# Side-chain preferences of a minibinder against Streptomyces aldoketomutase

Target, aldoketomutase from Streptomyces (possibly a single domain of it): MTDLRFDSVRLDVRDMDAAEAFYRDALGFERVFRYDLPDGVIQMMAPGGRPPGVELTMLRDLTPAASPTEHVAFLADDVPSWVERVRRLGYKVEREPFSVEGETMAFVLDPDGHRIELKHYS

Starting binder, 93 residues: MKLRELLKLEDFEEFGDELMELFNEFYEKHGEEDENVAAIHKSLQFMIDYAKYRVRKTDDPEEKERISREFAEAFVRIFREKLSKEKFEELYN

Co-folded model of the target and the binder:
């Protein structure tokens, strides 16, 4: 038995095209897989096109419920640069880069309001 | 029981359970060397659970049958599109 490893978080989305554009264009993620169901789409996206990443679900009766306090975090080599990319593409920057005890962090929002933390450990 | 025979089951809950068991065996055989088998396996239980939810939520017997058929067809389509011809035939027959 080996230790558990993180694989994914699932996020409900209202518009799969809009969500894909954010994770692809703003965060540089690649598609891992996509499945079309009779009343929806499931699509996983991740850095490098391999887990861990985000599993995006647009399914009937599953309504996005972005939390004001929960977030998903990704490591970034240059947090300010990623934030500027997000802003330049027209997406919302919830919190500008700041640093505490050797960690630089920022928060951006995907199209459904899911909070994404970009983090660098020094 | 292979996918061809599972598609003859009338009870969607039984179909879903049997399909997951069939694909678990398929994954044990192929999952390390075939990324498509592994990828399908990762999502299949969730997709089956969602399909069961949609069927279970429907009261009208004719709509239950239609929705069941649509999901079963979607699963077959996913397998045919993502798996090689040989692997699909192994799963189906």
């Amino acid at each position: 038995m080996t230790d558990l490893r993180f694989d994914s978080v699932r996020l409900d989305v209202r518009d799969m095209d809009a969500a894909e554009a954010f994770y692809r264009d703003a965060l540089g993620f690649e598609r891992v897989f996509r499945y079309d169901l009779p009343d929806g789409v499931i699509q996983m996206m991740a850095p490098g096109g391999r887990p861990p990443g985000v599993e995006l679900t647009m399914l009937r009766d599953l309504t996005p419920a972005a939390s004001p306090t929960e977030h998903v975090a990704f490591l970034a080599d240059d947090v300010p640069s990623w934030v500027e990319r997000v802003r330049r593409l027209g997406y919302k920057v919830e919190r500008e880069p700041f640093s505490v005890e050797g960690e630089t962090m920022a928060f951006v929002l995907d199209p459904d309001g899911h909070r994404i933390e970009l983090k660098h450990y020094s | 029981m292979k996918l061809r025979e599972l598609l003859k089951l009338e009870d969607f809950e039984e179909f879903g359970d049997e399909l997951m068991e069939l694909f678990n065996e398929f994954y044990e055989k192929h999952g390390e060397e075939d990324e498509n088998v592994a990828a399908i396996h990762k999502s299949l239980q969730f997709m089956i659970d969602y399909a069961k939810y949609r069927v279970r939520k429907t009261d009208d017997p004719e709509e239950k049958e239609r929705i069941s058929r649509e999901f079963a067809e979607a699963f077959v389509r996913i397998f045919r599109e993502k798996l090689s011809k040989e692997k699909f035939e192994e799963l189906y027959n």

The site comprised target strands carrying R10, F33, Y35, L37, I42, E55 and L59, and adjoining loops carrying D7, P38, D39, R60 and D61. Helix 3 of the starting binder lay against the strands and reached the loops, while helix 4 met the target stretch from Y35 to P38.

All structures and binding changes described here were predicted computationally, not observed. Each candidate was made from, and compared with, the best design up to that point, called the reference. Edits always refer to the binder.

## 1. F71->W

F71, on binder helix 4, rested against target P38. With tryptophan in its place, the modelled interface improved, and this candidate became the reference. W71 touched target L37, P38 and D39, and binder R54 gained packing against target D39. The larger ring system probably covered this strand-to-loop junction more fully.

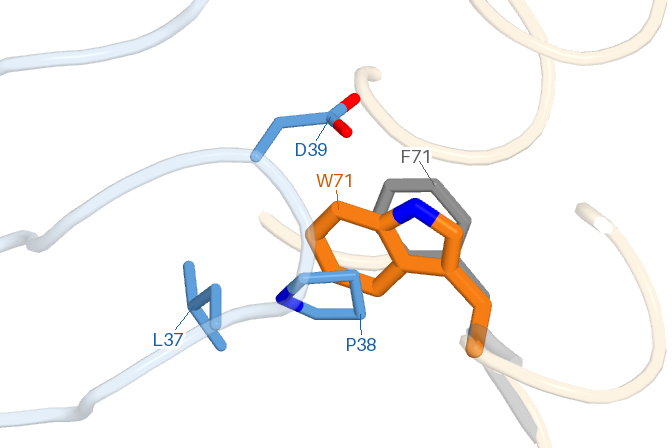
F71->W beside target L37, P38 and D39, with the old side chain in gray, the new one in orange and target residues in blue. Each close-up shows one of several predicted models, with close polar atoms joined by dashes; a bond that most other predictions lack is treated as absent in the text.

## 2. W71->V

Valine replaced the tryptophan that covered target L37, P38 and D39. The calculation strongly disfavored the edit. No reliable binding geometry emerged, possibly because a short, branched side chain could not reach across this patch.

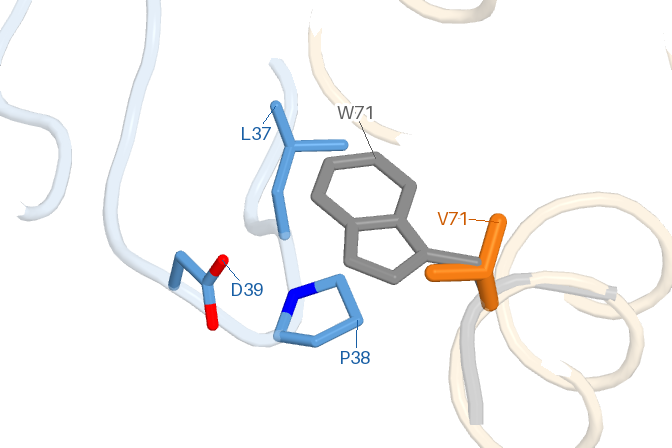
W71->V laid onto the reference pose, with target L37, P38 and D39.

## 3. W71->K

The same tryptophan, lying on target L37, P38 and D39, was changed to lysine. This candidate came out far behind in the prediction. Its placement on the target was uncertain. Lysine has length but no flat face, and its charge evidently did not compensate, despite the nearby target D39.

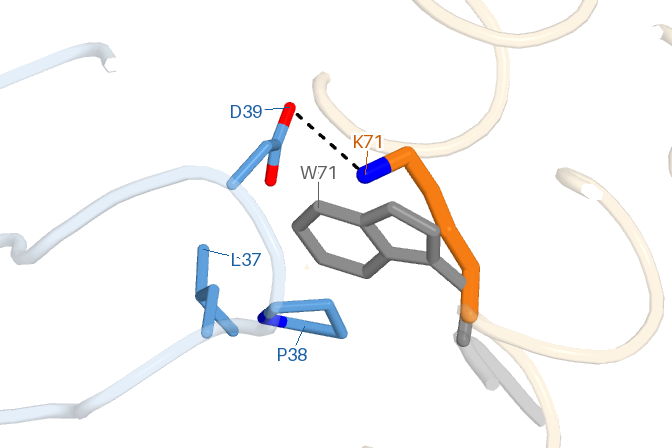
W71->K near target L37, P38 and D39.

## 4. F46->L

On binder helix 3, F46 contacted target R10, I42 and L59. With leucine there, the modelled interaction got weaker. L46 retained target R10 and I42 but not L59. Binder M47 also lost target I42, and binder Y50 lost its hydrogen bond to target D39. A smaller hydrophobic group seemed unable to span the strands as the ring had.

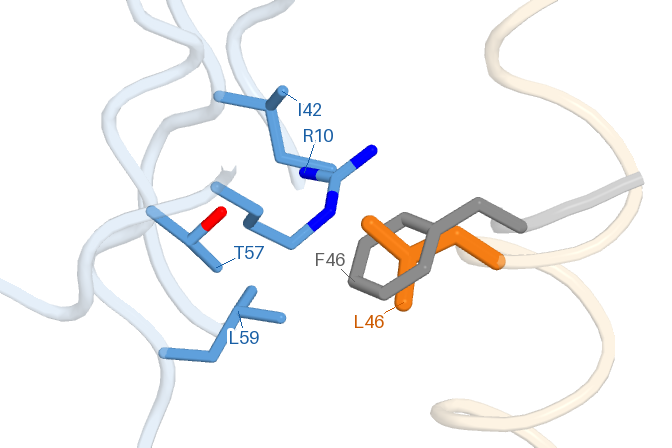
F46->L with target R10, I42, T57 and L59.

## 5. W71->T

Threonine was substituted for W71, the binder's contact with target L37, P38 and D39. The edit was predicted to be very harmful. The complex could not be modelled with confidence, and a small, partly polar residue presumably offered too little surface for this patch.

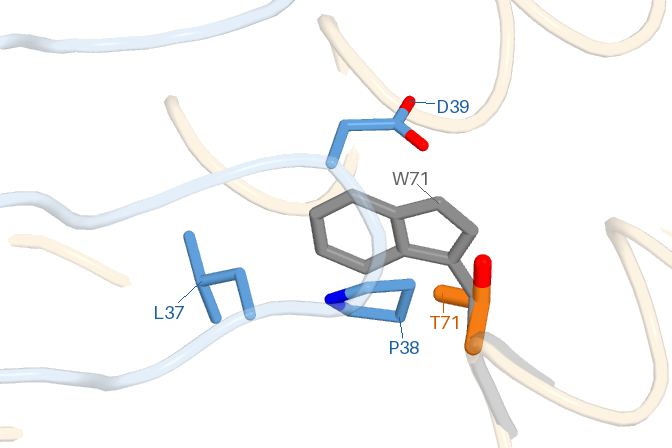
W71->T superimposed on the reference pose, beside target L37, P38 and D39.

## 6. K57->H

Binder K57, which formed a salt bridge with target D61, became histidine. The edit was predicted to be harmless, leaving the result about level, and was not carried forward. H57 made no persistent contact with the target. The salt bridge therefore appeared to contribute little, as is common for ion pairs exposed to water.

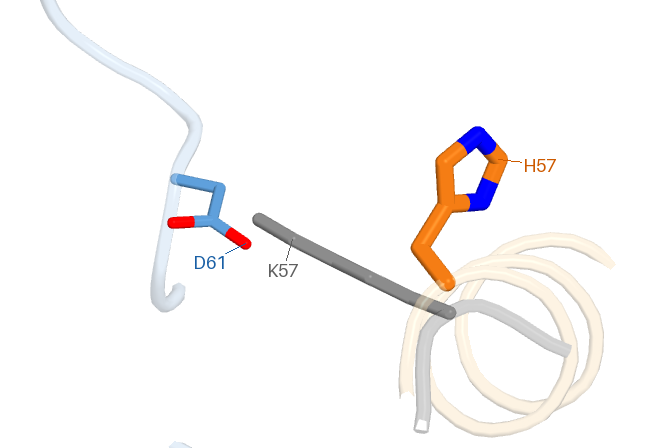
K57->H next to target D61.

## 7. W71->N

Asparagine took the place of binder W71 over target L37, P38 and D39. The modelled interface deteriorated sharply. No dependable arrangement of the two proteins was found, suggesting that a small amide was a poor substitute for an aromatic face against leucine and proline.

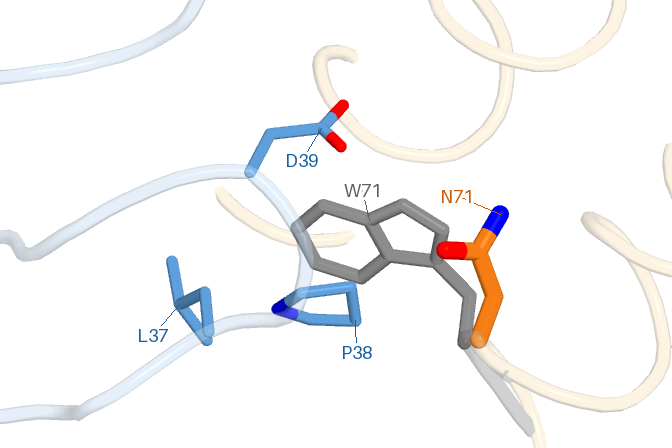
W71->N overlaid on the reference pose, with target L37, P38 and D39.

## 8. I78->F

I78, on binder helix 4, leaned against target Y35 and was changed to phenylalanine. The candidate was heavily disfavored by the calculation. It gave no trustworthy pose from which to read contacts. Several binder side chains already surrounded target Y35, so a rigid ring may have overcrowded the area.

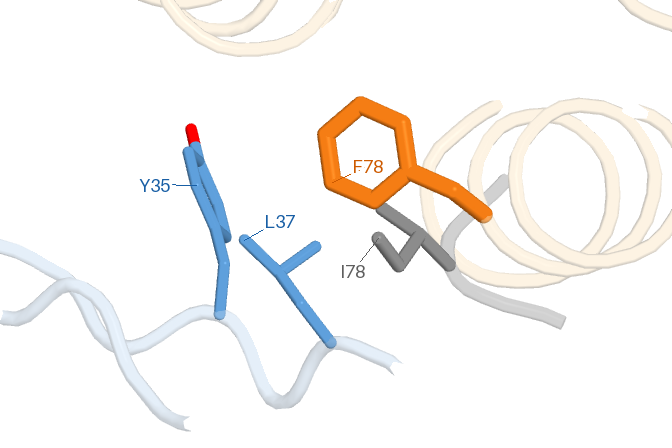
I78->F beside target Y35 and L37.

## 9. S43->D

Aspartate replaced S43, a small helix 3 residue in contact with target Y35. The modelled interaction got weaker. D43 touched target F33 and Y35 but sat near the negative charge of target E55. Binder E35 gained a salt bridge to target R50, while binder Y50 lost its hydrogen bond to target D39. Charge repulsion, perhaps with tight space, probably outweighed the gains.

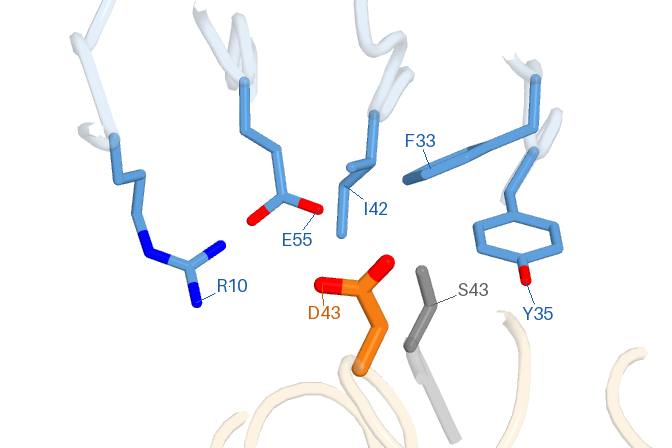
S43->D among target R10, F33, Y35, I42 and E55.

## 10. Y50->D

Binder Y50 lay against target D39, L59 and L62, and hydrogen-bonded to target D39 and the backbone of target R60. Changing it to aspartate was predicted to be harmful. D50 kept none of these contacts and brought a like charge close to target D39. A new hydrogen bond from binder R54 to the target R60 backbone apparently could not offset this.

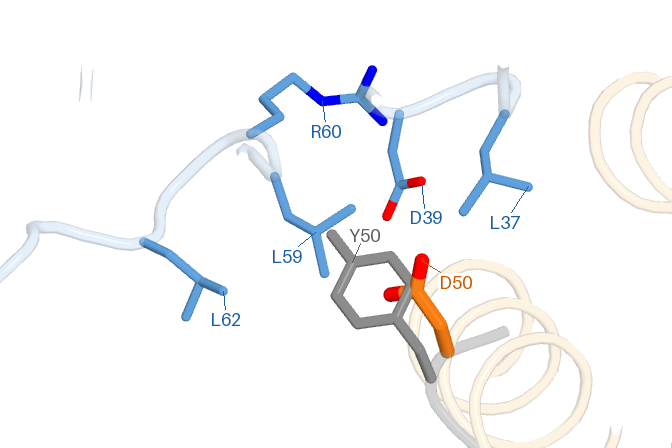
Y50->D with target L37, D39, L59, R60 and L62.

## 11. Y50->L

Leucine was next placed at binder position 50, where tyrosine had engaged target D39, L59, R60 and L62. The candidate came out behind in the prediction. L50 still touched target D39 and L59 but made no hydrogen bonds. Binder R54 shifted its packing from target R60 to D61, forming a salt bridge there, and binder F46 and M47 lost target L59 and I42, respectively. Hydrophobicity alone seemed insufficient at this partly polar spot.

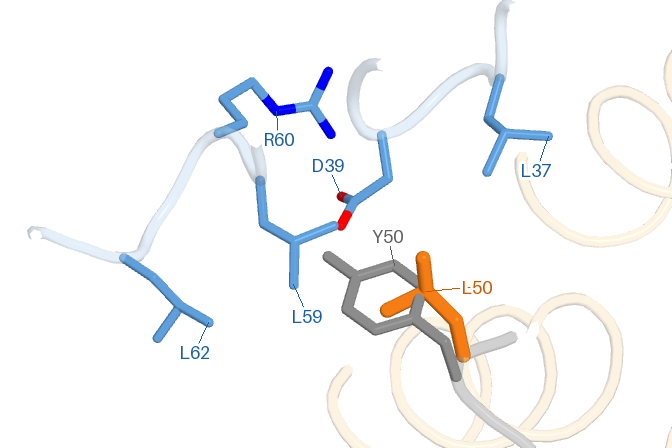
Y50->L beside target L37, D39, L59, R60 and L62.

## 12. F46->Q

Binder F46, seated on target R10, I42 and L59, was changed to glutamine. The modelled interaction got much weaker. The binder could not be placed with any certainty. A polar amide probably suited this largely nonpolar strand surface poorly.

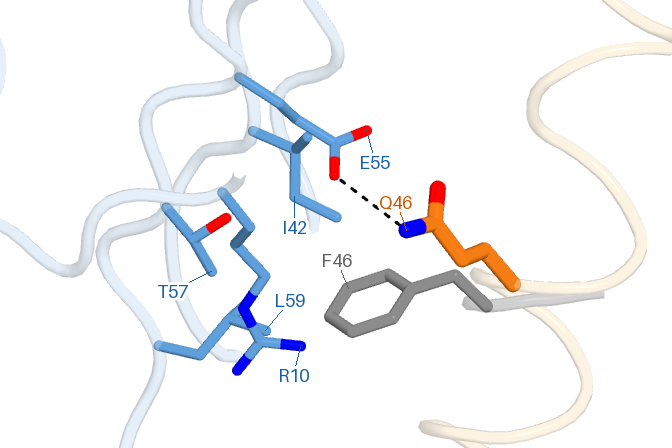
F46->Q with target R10, I42, E55, T57 and L59.

## 13. W71->M

Methionine replaced the binder tryptophan spanning target L37, P38 and D39. The modelled interface deteriorated greatly. M71 reached only target P38, although binder Y50 picked up target L37. Together with the other edits at position 71, this suggested that a broad, rigid aromatic surface mattered more than hydrophobicity as such.

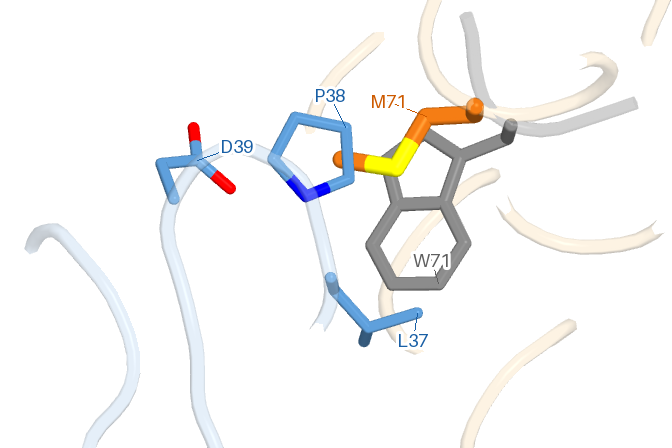
W71->M against target L37, P38 and D39.

## 14. I40->L

Binder I40 packed against target Y35 and made a backbone hydrogen bond to it. Its change to leucine was favored by the calculation, and the candidate became the reference. L40 made the same contacts, so these did not explain the gain. Leucine's greater preference for helices may have contributed.

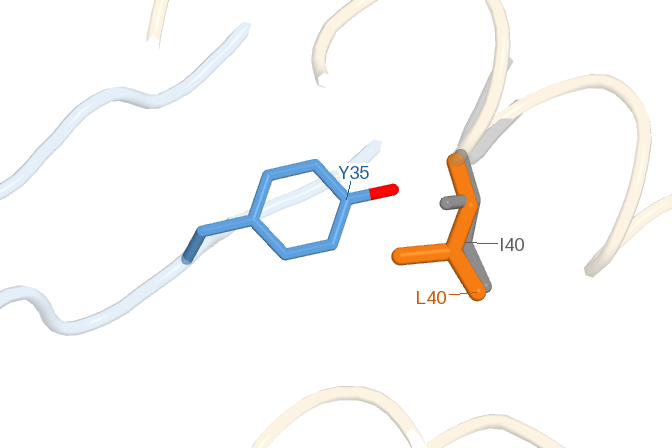
I40->L next to target Y35.

## 15. K42->L

In the reference, binder K42 formed salt bridges with target D7 and E55. When it became leucine, the modelled interface deteriorated. L42 instead touched target F33 and M44, binder A39 gained contact with target F33, and binder S43 hydrogen-bonded to target E55. These additions seemed to be worth less than a positive charge facing the acidic residues.

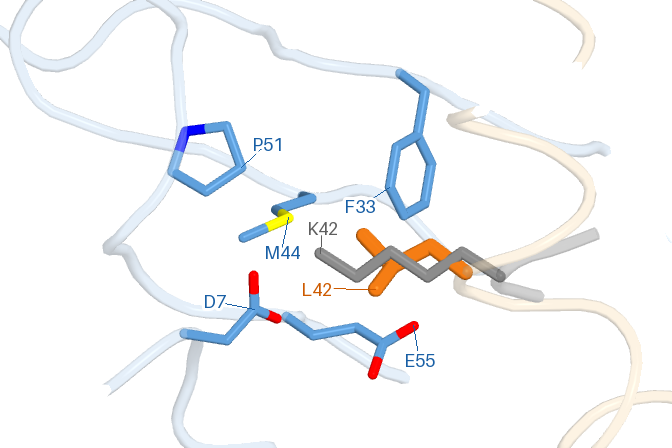
K42->L among target D7, F33, M44, P51 and E55.

## 16. K42->R

The same lysine, paired with target D7 and E55, was changed to arginine. This candidate came out ahead in the prediction and was adopted as the reference. R42 bridged to target D7, though not E55, and rested on target F33 and P51. Binder A39 also gained contact with target F33. Arginine probably helped by keeping the charge while adding a flat group for packing.

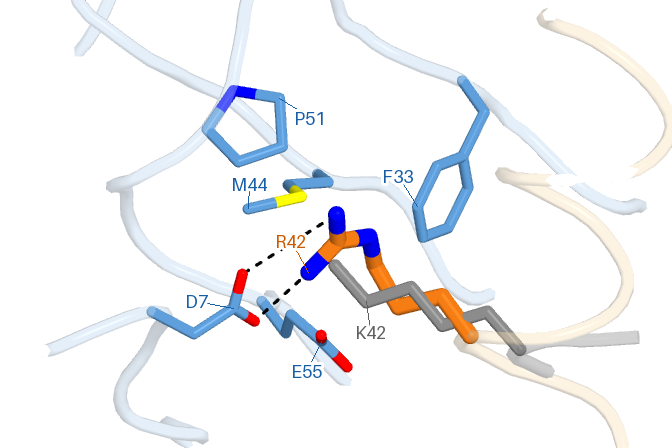
K42->R with target D7, F33, M44, P51 and E55.

## 17. A39->Y

Tyrosine replaced binder A39, which touched target F33. The edit was predicted to be helpful and was carried into the reference. Y39 reached target V32, F33 and P51, and binder R42 gained a salt bridge to target E55, while binder S43 lost contact with target F33. The ring likely covered nonpolar surface beyond the reach of alanine.

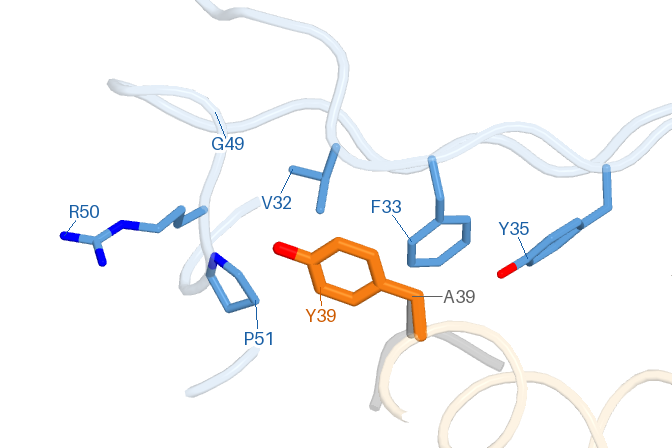
A39->Y beside target V32, F33, Y35, G49, R50 and P51.

## 18. F46->P

Binder F46, now contacting target R10, I42, T57 and L59, became proline. The calculation strongly disfavored this candidate. P46 had no lasting target contact, binder R42 lost target F33 and P51, and binder M47 lost target I42, although binder E35 paired with target R50. Besides removing the ring, proline probably distorted helix 3.

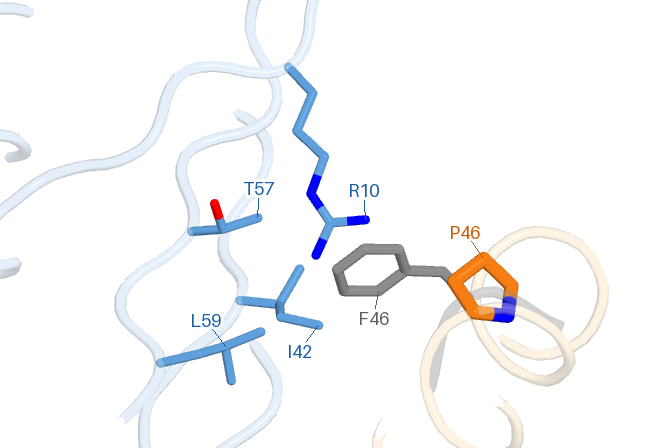
F46->P near target R10, I42, T57 and L59.

## 19. S43->F

Phenylalanine was substituted for binder S43, which sat against target Y35. The modelled interaction got far weaker. F43 touched target F33, Y35, I42 and E55, binder E35 paired with target R50, and binder R42 hydrogen-bonded to target S8. However, binder R42 lost target F33 and P51, and binder M47 lost target I42. The bulky ring may have made its contacts by prying its neighbours away.

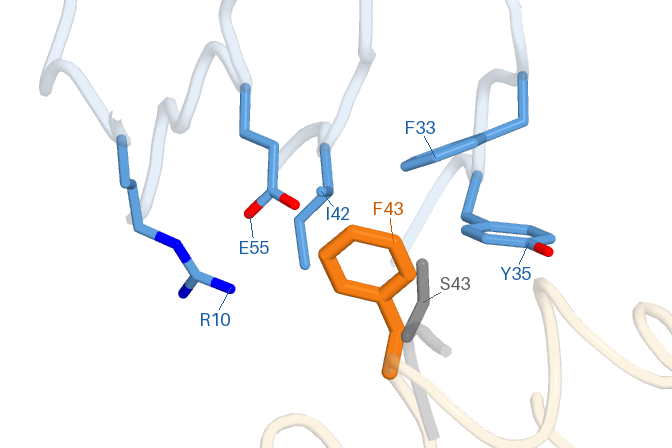
S43->F among target R10, F33, Y35, I42 and E55.

## Final design and the target's preferences

Candidate 17 was the best of the series, carrying A39->Y, I40->L, K42->R and F71->W. It came out far ahead of the starting design in the prediction, and its interface was modelled with confidence.

Final sequence: MKLRELLKLEDFEEFGDELMELFNEFYEKHGEEDENVAYLHRSLQFMIDYAKYRVRKTDDPEEKERISREWAEAFVRIFREKLSKEKFEELYN

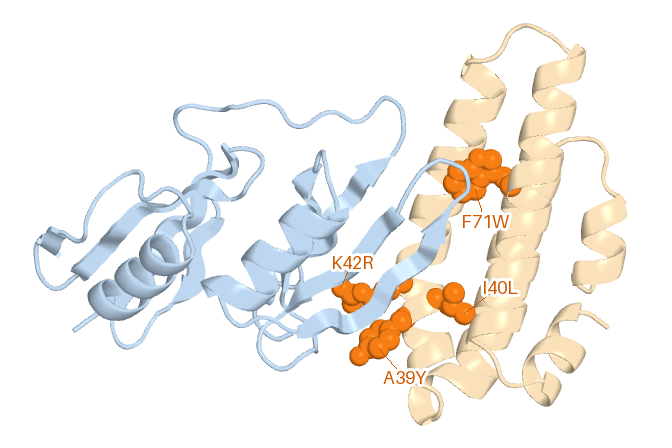
The whole final complex, with the target in pale blue, the binder in pale orange and side chains that differ from the start as orange spheres.

The predictions favored an interface carried by aromatic binder residues. Tryptophan suited position 71, over target L37, P38 and D39, and phenylalanine suited position 46, across target R10, I42, T57 and L59. Tyrosine was preferred at position 50, where it combined packing with hydrogen bonds to target D39 and R60, and at position 39, against target V32, F33 and P51. Binder position 42 did best with a positive charge facing target D7 and E55, particularly arginine, whereas the salt bridge from binder K57 appeared dispensable. Around target Y35, the calculation preferred binder leucine at 40, the small serine at 43 and isoleucine at 78.

The predictions argued against non-aromatic replacements at binder positions 46, 50 and 71, including proline within helix 3 at 46. They also disfavored removing the charge at binder position 42, placing acidic groups beside target D39 or E55, and adding bulky rings at binder positions 43 or 78.